# Designing a minibinder against a bacterial cupin domain

The site on this bacterial cupin domain-containing protein poses a problem of mixed chemistry. A binder has to satisfy the backbone of an exposed strand and cover hydrophobic side chains while fitting among lysines, arginines and acidic residues.

Target sequence: MIDHEENIKSIELRGDSLKNIKKQILIGPKDGFNGYMRMFTIGENGYTPYHTHDWYHVNYVTEGKGILRLGETENKLEKGSIAYVSPGMKHQFINTGKGDLKLLCLVPEKGDSY

Starting 66-residue binder: GTITVDVQEFGMDPDDVFDFLSEALRRMEAGEFKSAQEVYDDAIANGLSPAFARFVAEYFESGEWR

A model of the two together, with the target as the first chain:
């Protein structure tokens, strides 16, 4: 399989706990991948919820600048930044730059057996 | 294209909405749903609110997912 992110439908989420968030599933189990490779596009002044979840995720910043709140620490993000967020770790991505903050997010498949 | 969901309007967790809707979009594009009622029933079976289930079923019926 080969494709381009511009051909993948986006889901825009709105609500009180987040701002300017679009998400895409780029690659997943339908392609034979044991997990999901997702793209987060966080618009100017945007942020994800400051929350926890029971699975890990791996991130790679493809564009823009921002902050990752990881537990009690704030960490600067820029193109090329990498992160591993442990299960249960409270975290939040915040766009502090001009234009979009874009990042890949790799997660395990829900309900996956080991 | 872009589908927009106000998770506060439906009183739902953003991650639950994203997880359900991303899989539902894949299934729509794969021709796995026979009807809008089947979309609605699937959302209910996954514990989503009736209001959100109706929204997704209407989206399926609209054909905008194509």
């Amino acid at each position: 399989m080969i494709d381009h992110e511009e051909n993948i439908k986006s889901i825009e989420l709105r609500g009180d706990s987040l701002k300017n968030i679009k998400k895409q599933i780029l690659i997943g189990p339908k392609d034979g991948f044991n997990g999901y490779m997702r793209m987060f596009t966080i618009g100017e002044n945007g942020y994800t919820p400051y929350h926890t979840h029971d699975w890990y995720h791996v991130n790679y910043v493809t564009e823009g600048k921002g902050i990752l709140r990881l537990g009690e620490t704030e960490n600067k993000l820029e193109k090329g930044s990498i992160a591993y967020v442990s299960p249960g770790m409270k975290h939040q991505f915040i766009n502090t730059g001009k234009g979009d903050l874009k990042l890949l997010c790799l997660v395990p498949e829900k309900g996956d057996s080991y | 294209g872009t589908i927009t969901v106000d998770v506060q309007e439906f009183g739902m967790d953003p991650d639950d909405v994203f997880d359900f809707l991303s899989e539902a979009l894949r299934r729509m594009e794969a021709g796995e749903f026979k009807s809008a009622q089947e979309v609605y029933d699937d959302a209910i079976a996954n514990g989503l609110s009736p209001a959100f289930a109706r929204f997704v079923a209407e989206y399926f019926e609209s054909g905008e997912w194509r």

The binder's first strand pairs with target S10, E12 and R14, and its first helix lies across target I11 and I25. Every structure and every reported effect here is computed, not measured. All mutations are in the binder, and each step is compared with the parent, the best design up to that point.

## 1. L21->V + E29->R

In the helix, binder L21 rests against target I11, and binder E29 forms a salt bridge with target K9. Predicted affinity after these mutations stands below that of the parent. V21 still reaches target I11, but R29 puts a positive charge beside target K9, and binder W65 loses its backbone hydrogen bond to that lysine. Repulsion is a likely cause, though the smaller valine may contribute.

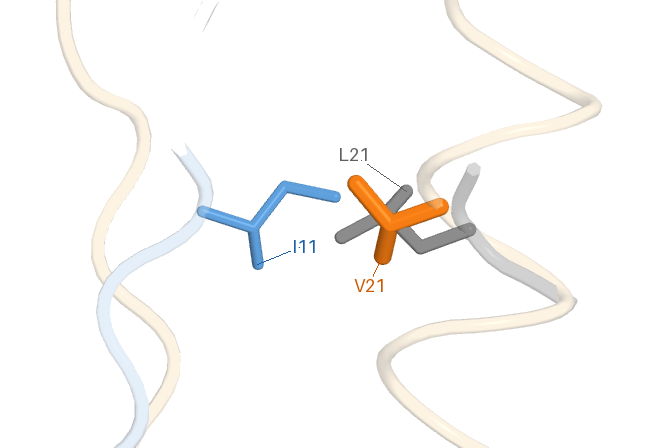
L21->V beside target I11, with the old side chain gray, the new one orange and target residues blue. Here and below, any dashes link polar atoms that lie close in one sampled model; the text counts only contacts that most of the models share.

## 2. D19->Q

Binder D19, in the helix, makes a salt bridge with target K110. With glutamine there, modelled binding goes up. Q19 gives up the bridge and only grazes target I25, Y36, R38 and D112, while binder F18 gains contact with target Q24 and binder L25 with target K9. A neutral amide may sit more easily among these mixed charges and let the helix settle. This variant becomes the parent.

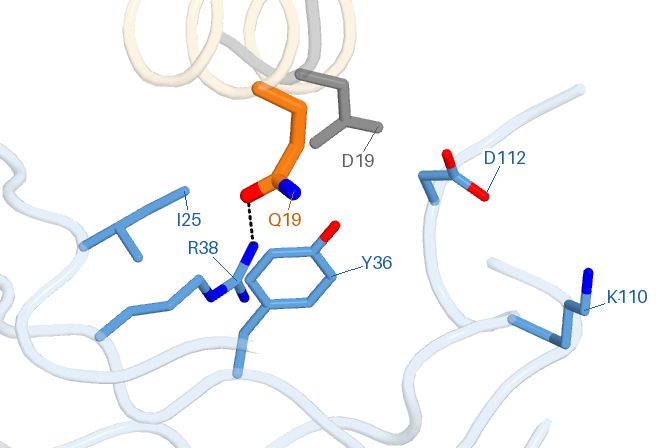
D19->Q with target I25, Y36, R38, K110 and D112.

## 3. F18->I

From the helix, binder F18 contacts target I11, K23, Q24, I25 and R38. The isoleucine variant is predicted to bind the target far worse. I18 picks up target L13 but no longer reaches Q24 or R38. The broad, flat ring probably fills this patch in a way that a shorter, branched side chain cannot.

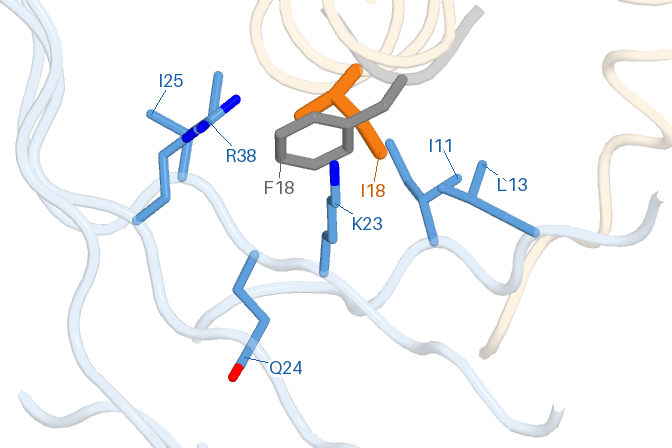
F18->I with target I11, L13, K23, Q24, I25 and R38.

## 4. D16->N

Binder D16, also helical, only brushes target S113 and Y114. Computed affinity after the mutation falls far below the parent's. N16 has no stable target contact, and binder L25 loses touch with target K9. These small shifts do not explain so large a drop. Since the two side chains are similar in shape, the negative charge may be what matters.

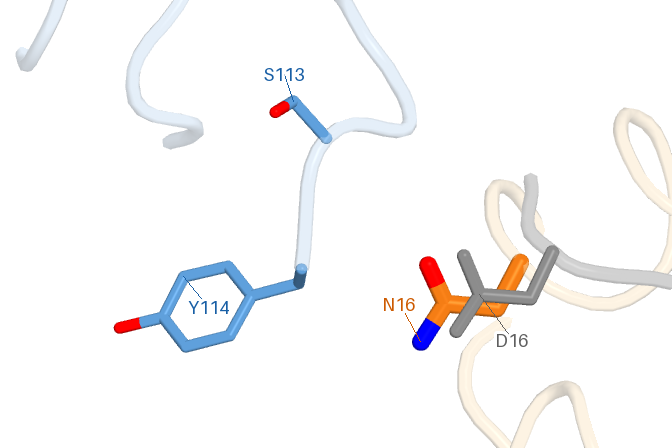
D16->N with target S113 and Y114.

## 5. P14->I + Q19->K

Binder P14, early in the helix, lies against target L18, and binder Q19 lightly contacts target I25, Y36, R38 and D112. With both replaced, predicted binding goes down. I14 reaches target L13, L18 and P49, and K19 meets target D112, so the mutations do add contact. Losing proline may disturb the start of the helix, or lysine may be unwelcome near target R38 and K110.

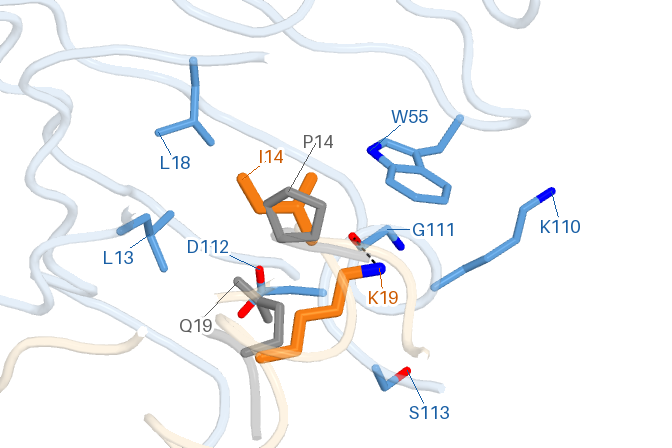
P14->I + Q19->K with target L13, L18, K110 and D112 among the residues drawn.

## 6. Q8->L + L21->Y

Binder Q8, in the loop after the strand, touches target D16, and binder L21 touches target I11. This variant is expected to bind the target worse. L8 contacts target G15 and D16, and Y21 keeps the I11 contact, but binder I3 and L25 both lose theirs. The bulky tyrosine may crowd its neighbors off I11, and leucine may suit the polar target loop poorly.

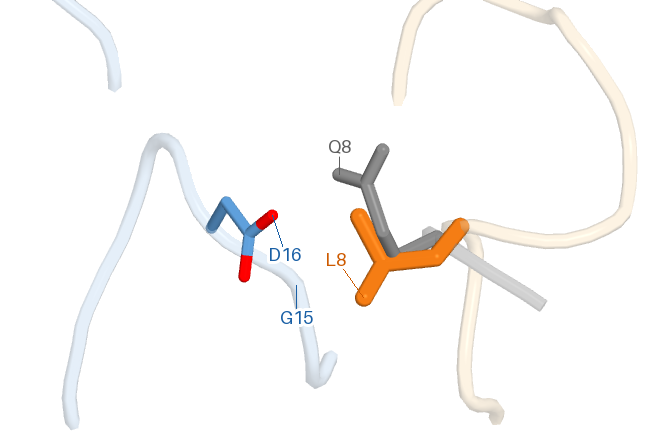
Q8->L with target G15 and D16.

## 7. Q19->R + L25->F

Binder Q19 skims target I25, Y36, R38 and D112, while binder L25, further along the helix, rests against target K9 and I11. Predicted affinity after these mutations stands far below that of the parent. The complex has no reliable modelled arrangement, so new contacts cannot be read. Positive charge at 19 is a suspect, as in step 5, but so is the larger ring at 25.

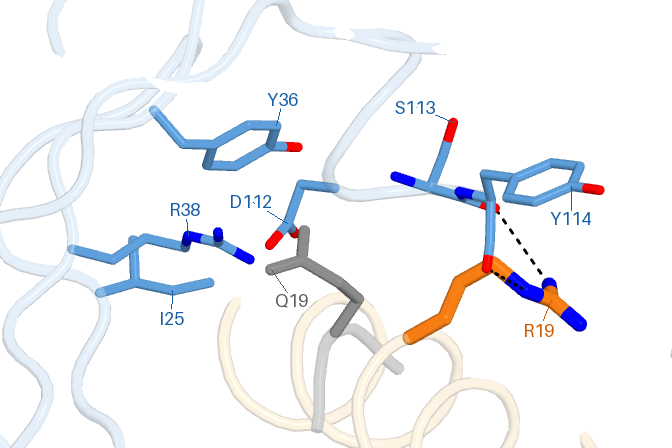
Q19->R with target I25, Y36, R38, D112, S113 and Y114.

## 8. R26->Y

Binder R26, in the helix, lies against target K30. With tyrosine there, computed binding drops sharply. Y26 keeps that contact and adds target I25, so the contacts do not account for the loss. A rigid ring may fit less well here than a flexible polar side chain.

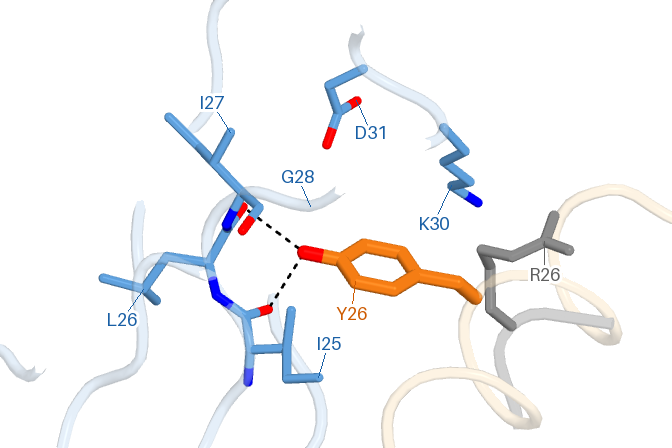
R26->Y with target I25, K30, D31 and neighboring residues.

## 9. E64->D

Binder E64, in the C-terminal loop, makes only glancing contact with target K9. The aspartate variant is predicted to bind the target about as well. D64 has the same charge and the same marginal contact, so side-chain length seems to matter little. The parent keeps E64.

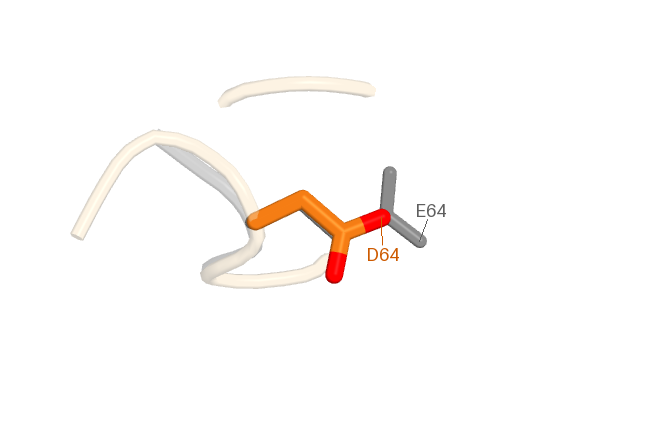
E64->D, with no target residue near enough to be drawn.

## 10. Q8->D + R26->Q

Binder Q8 touches target D16, and binder R26 touches target K30. Modelled affinity after these mutations stands above that of the parent. D8 contacts target G15 and hydrogen-bonds to the backbone of target D16, despite the like charge of that residue. Q26 keeps the K30 contact without bringing a positive charge to it. Elsewhere, binder V7 and F18 reach target L13 and binder Q19 hydrogen-bonds to target Y36, though binder I3 and L25 slip off target I11.

The new backbone bond or the relief of repulsion could explain the gain. Both mutations carry forward.

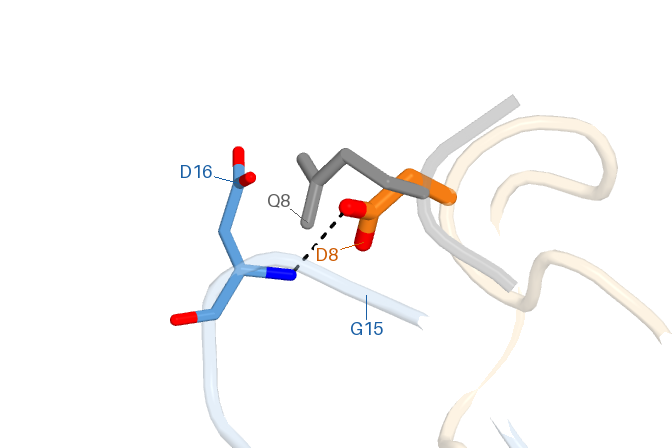
Q8->D with target G15 and D16.

## 11. V7->Y + F18->Y

Binder V7, just past the strand, contacts target L13 and makes a backbone hydrogen bond with target R14. Binder F18 covers target I11, L13, K23, Q24, I25 and R38. With two tyrosines, predicted binding goes down.

Y7 adds contacts, including hydrogen bonds to target S17. Y18 shifts toward target D112, S113 and Y114, hydrogen-bonding to D112 but leaving L13, Q24, I25 and R38. Binder D15 also loses its salt bridges to target K23 and R38. The new bonds probably fail to repay this disruption, though neither tyrosine is tested alone.

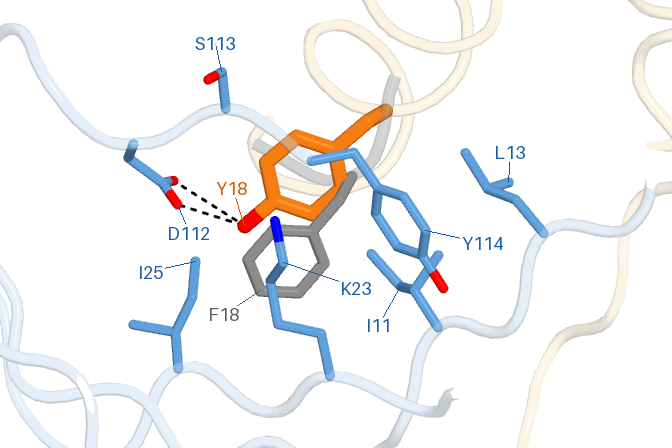
F18->Y with target I11, L13, K23, I25, D112, S113 and Y114.

## 12. V7->H + L21->R

Binder V7 and L21 supply hydrophobic contacts to target L13 and I11, respectively. This variant is predicted to bind the target far worse. No trustworthy placement of the binder emerges, so the cause is uncertain. Putting polar or charged groups against these two nonpolar residues is plausibly costly.

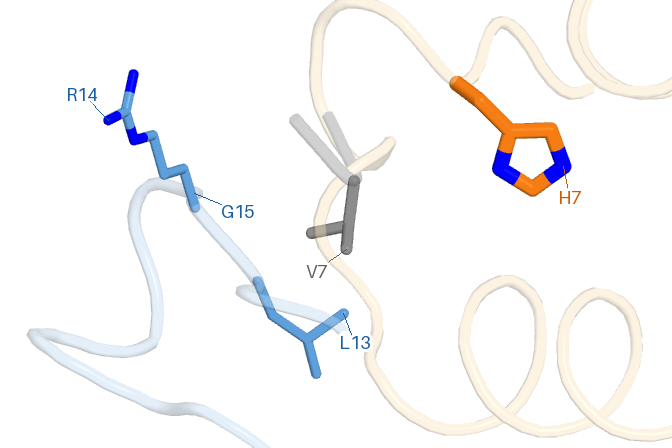
V7->H laid onto the earlier design's pose, with target L13, R14 and G15.

## 13. V7->Q

Binder V7 meets target L13 through its side chain and target R14 through its backbone. Computed affinity after this single mutation stands below that of the parent. Q7 keeps the backbone pairing and adds a hydrogen bond to the backbone of target R14, but loses L13. Together with the tyrosine and histidine variants, this suggests that a compact nonpolar side chain suits position 7.

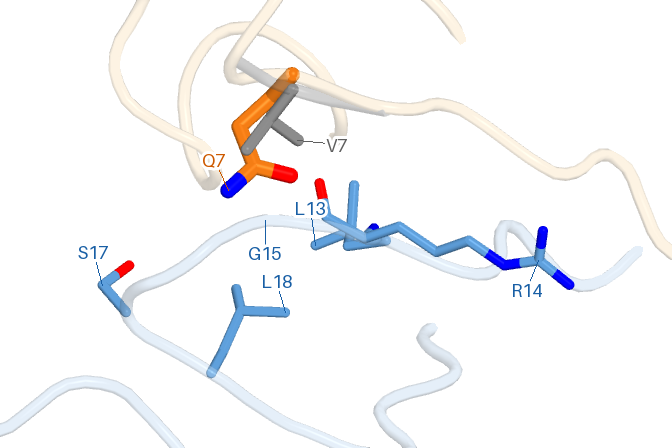
V7->Q with target L13, R14, G15, S17 and L18.

## 14. I3->V + S22->A

Binder I3 pairs through its backbone with target S10 and E12, and binder S22, in the helix, sits against target I25. With these mutations, expected binding goes up. V3 and A22 keep the same contacts. Binder L25 regains target I11 and binder E23 meets target Y36, while binder Q19 loses its hydrogen bond to Y36.

Alanine favors a helix and offers target I25 a nonpolar surface, and valine suits a strand while taking less room. Either could be responsible, and both enter the parent.

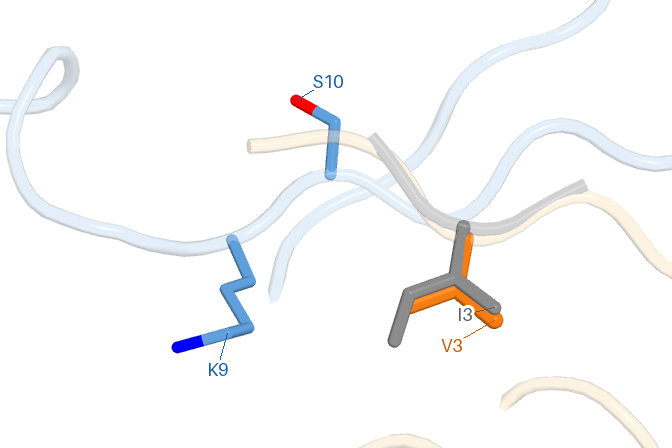
I3->V with target K9 and S10.

## 15. D8->Q + Q26->R

Binder D8 hydrogen-bonds to the backbone of target D16, and binder Q26 touches target K30. The variant that restores both starting residues is predicted to bind the target worse. Q8 contacts target G15 and D16 without the hydrogen bond. R26 forms a salt bridge with target D31, but binder R27 now lies near the like-charged target K30. The lost bond or this repulsion may outweigh the bridge.

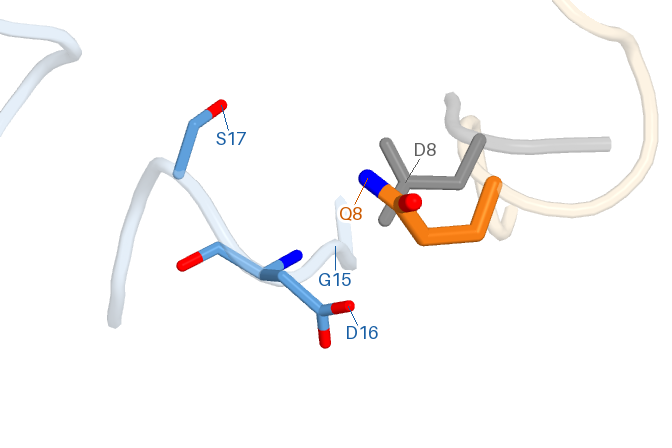
D8->Q with target G15, D16 and S17.

## 16. Q26->R + K34->R

Binder Q26 touches target K30, while binder K34, in a loop, has no lasting target contact. Predicted affinity after these mutations is about level with that of the parent, which is retained. R26 lies against target K30 despite their shared charge, and R34 stays out of the interface. Unless R34 hides a cost, position 26 tolerates arginine, which points to D8 as the likelier source of the effects in steps 10 and 15.

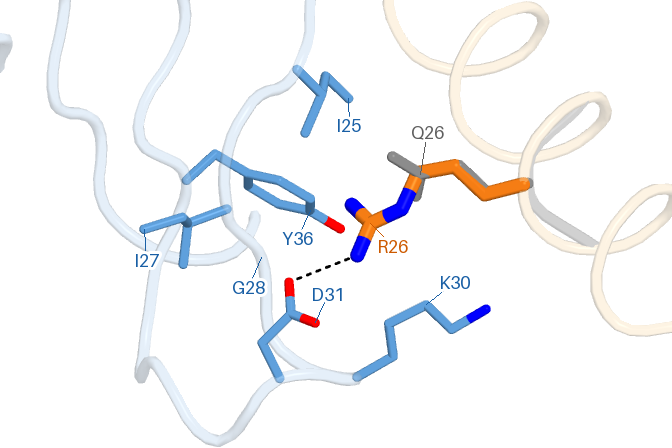
Q26->R with target K30, D31, Y36 and neighboring residues.

## The resulting design

The best design comes from step 14 and carries I3->V + Q8->D + D19->Q + S22->A + R26->Q. It is predicted to bind far better than the starting design, with a confidently modelled interface.

Final sequence: GTVTVDVDEFGMDPDDVFQFLAEALQRMEAGEFKSAQEVYDDAIANGLSPAFARFVAEYFESGEWR

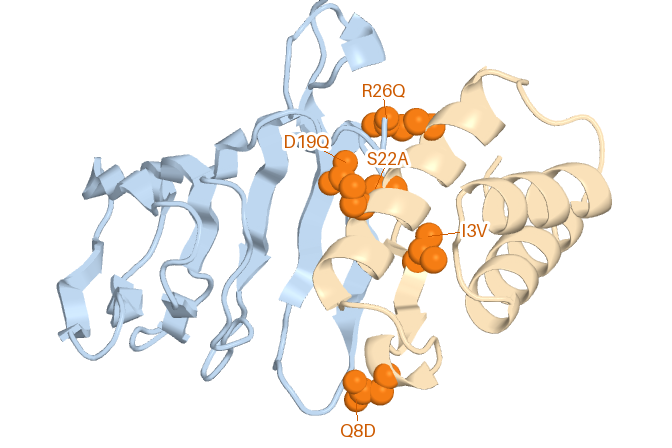
The final complex, with the target pale blue, the binder pale orange and the side chains that differ from the start as orange spheres.

## What this target wants

The predictions favor a binder strand paired with target S10, E12 and R14, followed by valine at 7 against target L13 and aspartate at 8 bonding to the backbone of target D16. On the helix, they favor phenylalanine at 18, leucines at 21 and 25 over target I11, and alanine at 22 against target I25. Support for positions 8, 21, 22 and 25 comes only from paired mutations.

Around this core, the favored design sets acids against the target's basic residues: binder D15 with target K23 and R38, binder D16 with target K110, and binder E29 with target K9. Position 19 does best as neutral glutamine, which ends up hydrogen-bonded to target R38. Position 26 accepts glutamine and probably arginine.

The clearest changes to avoid are isoleucine at 18, asparagine at 16, tyrosine at 26 and glutamine at 7. Paired mutations also caution against positive charge at 19, 21 or 29, and against aromatic rings at 7, 21 or 25. Extra contacts that displace the core's existing ones are not predicted to help binding.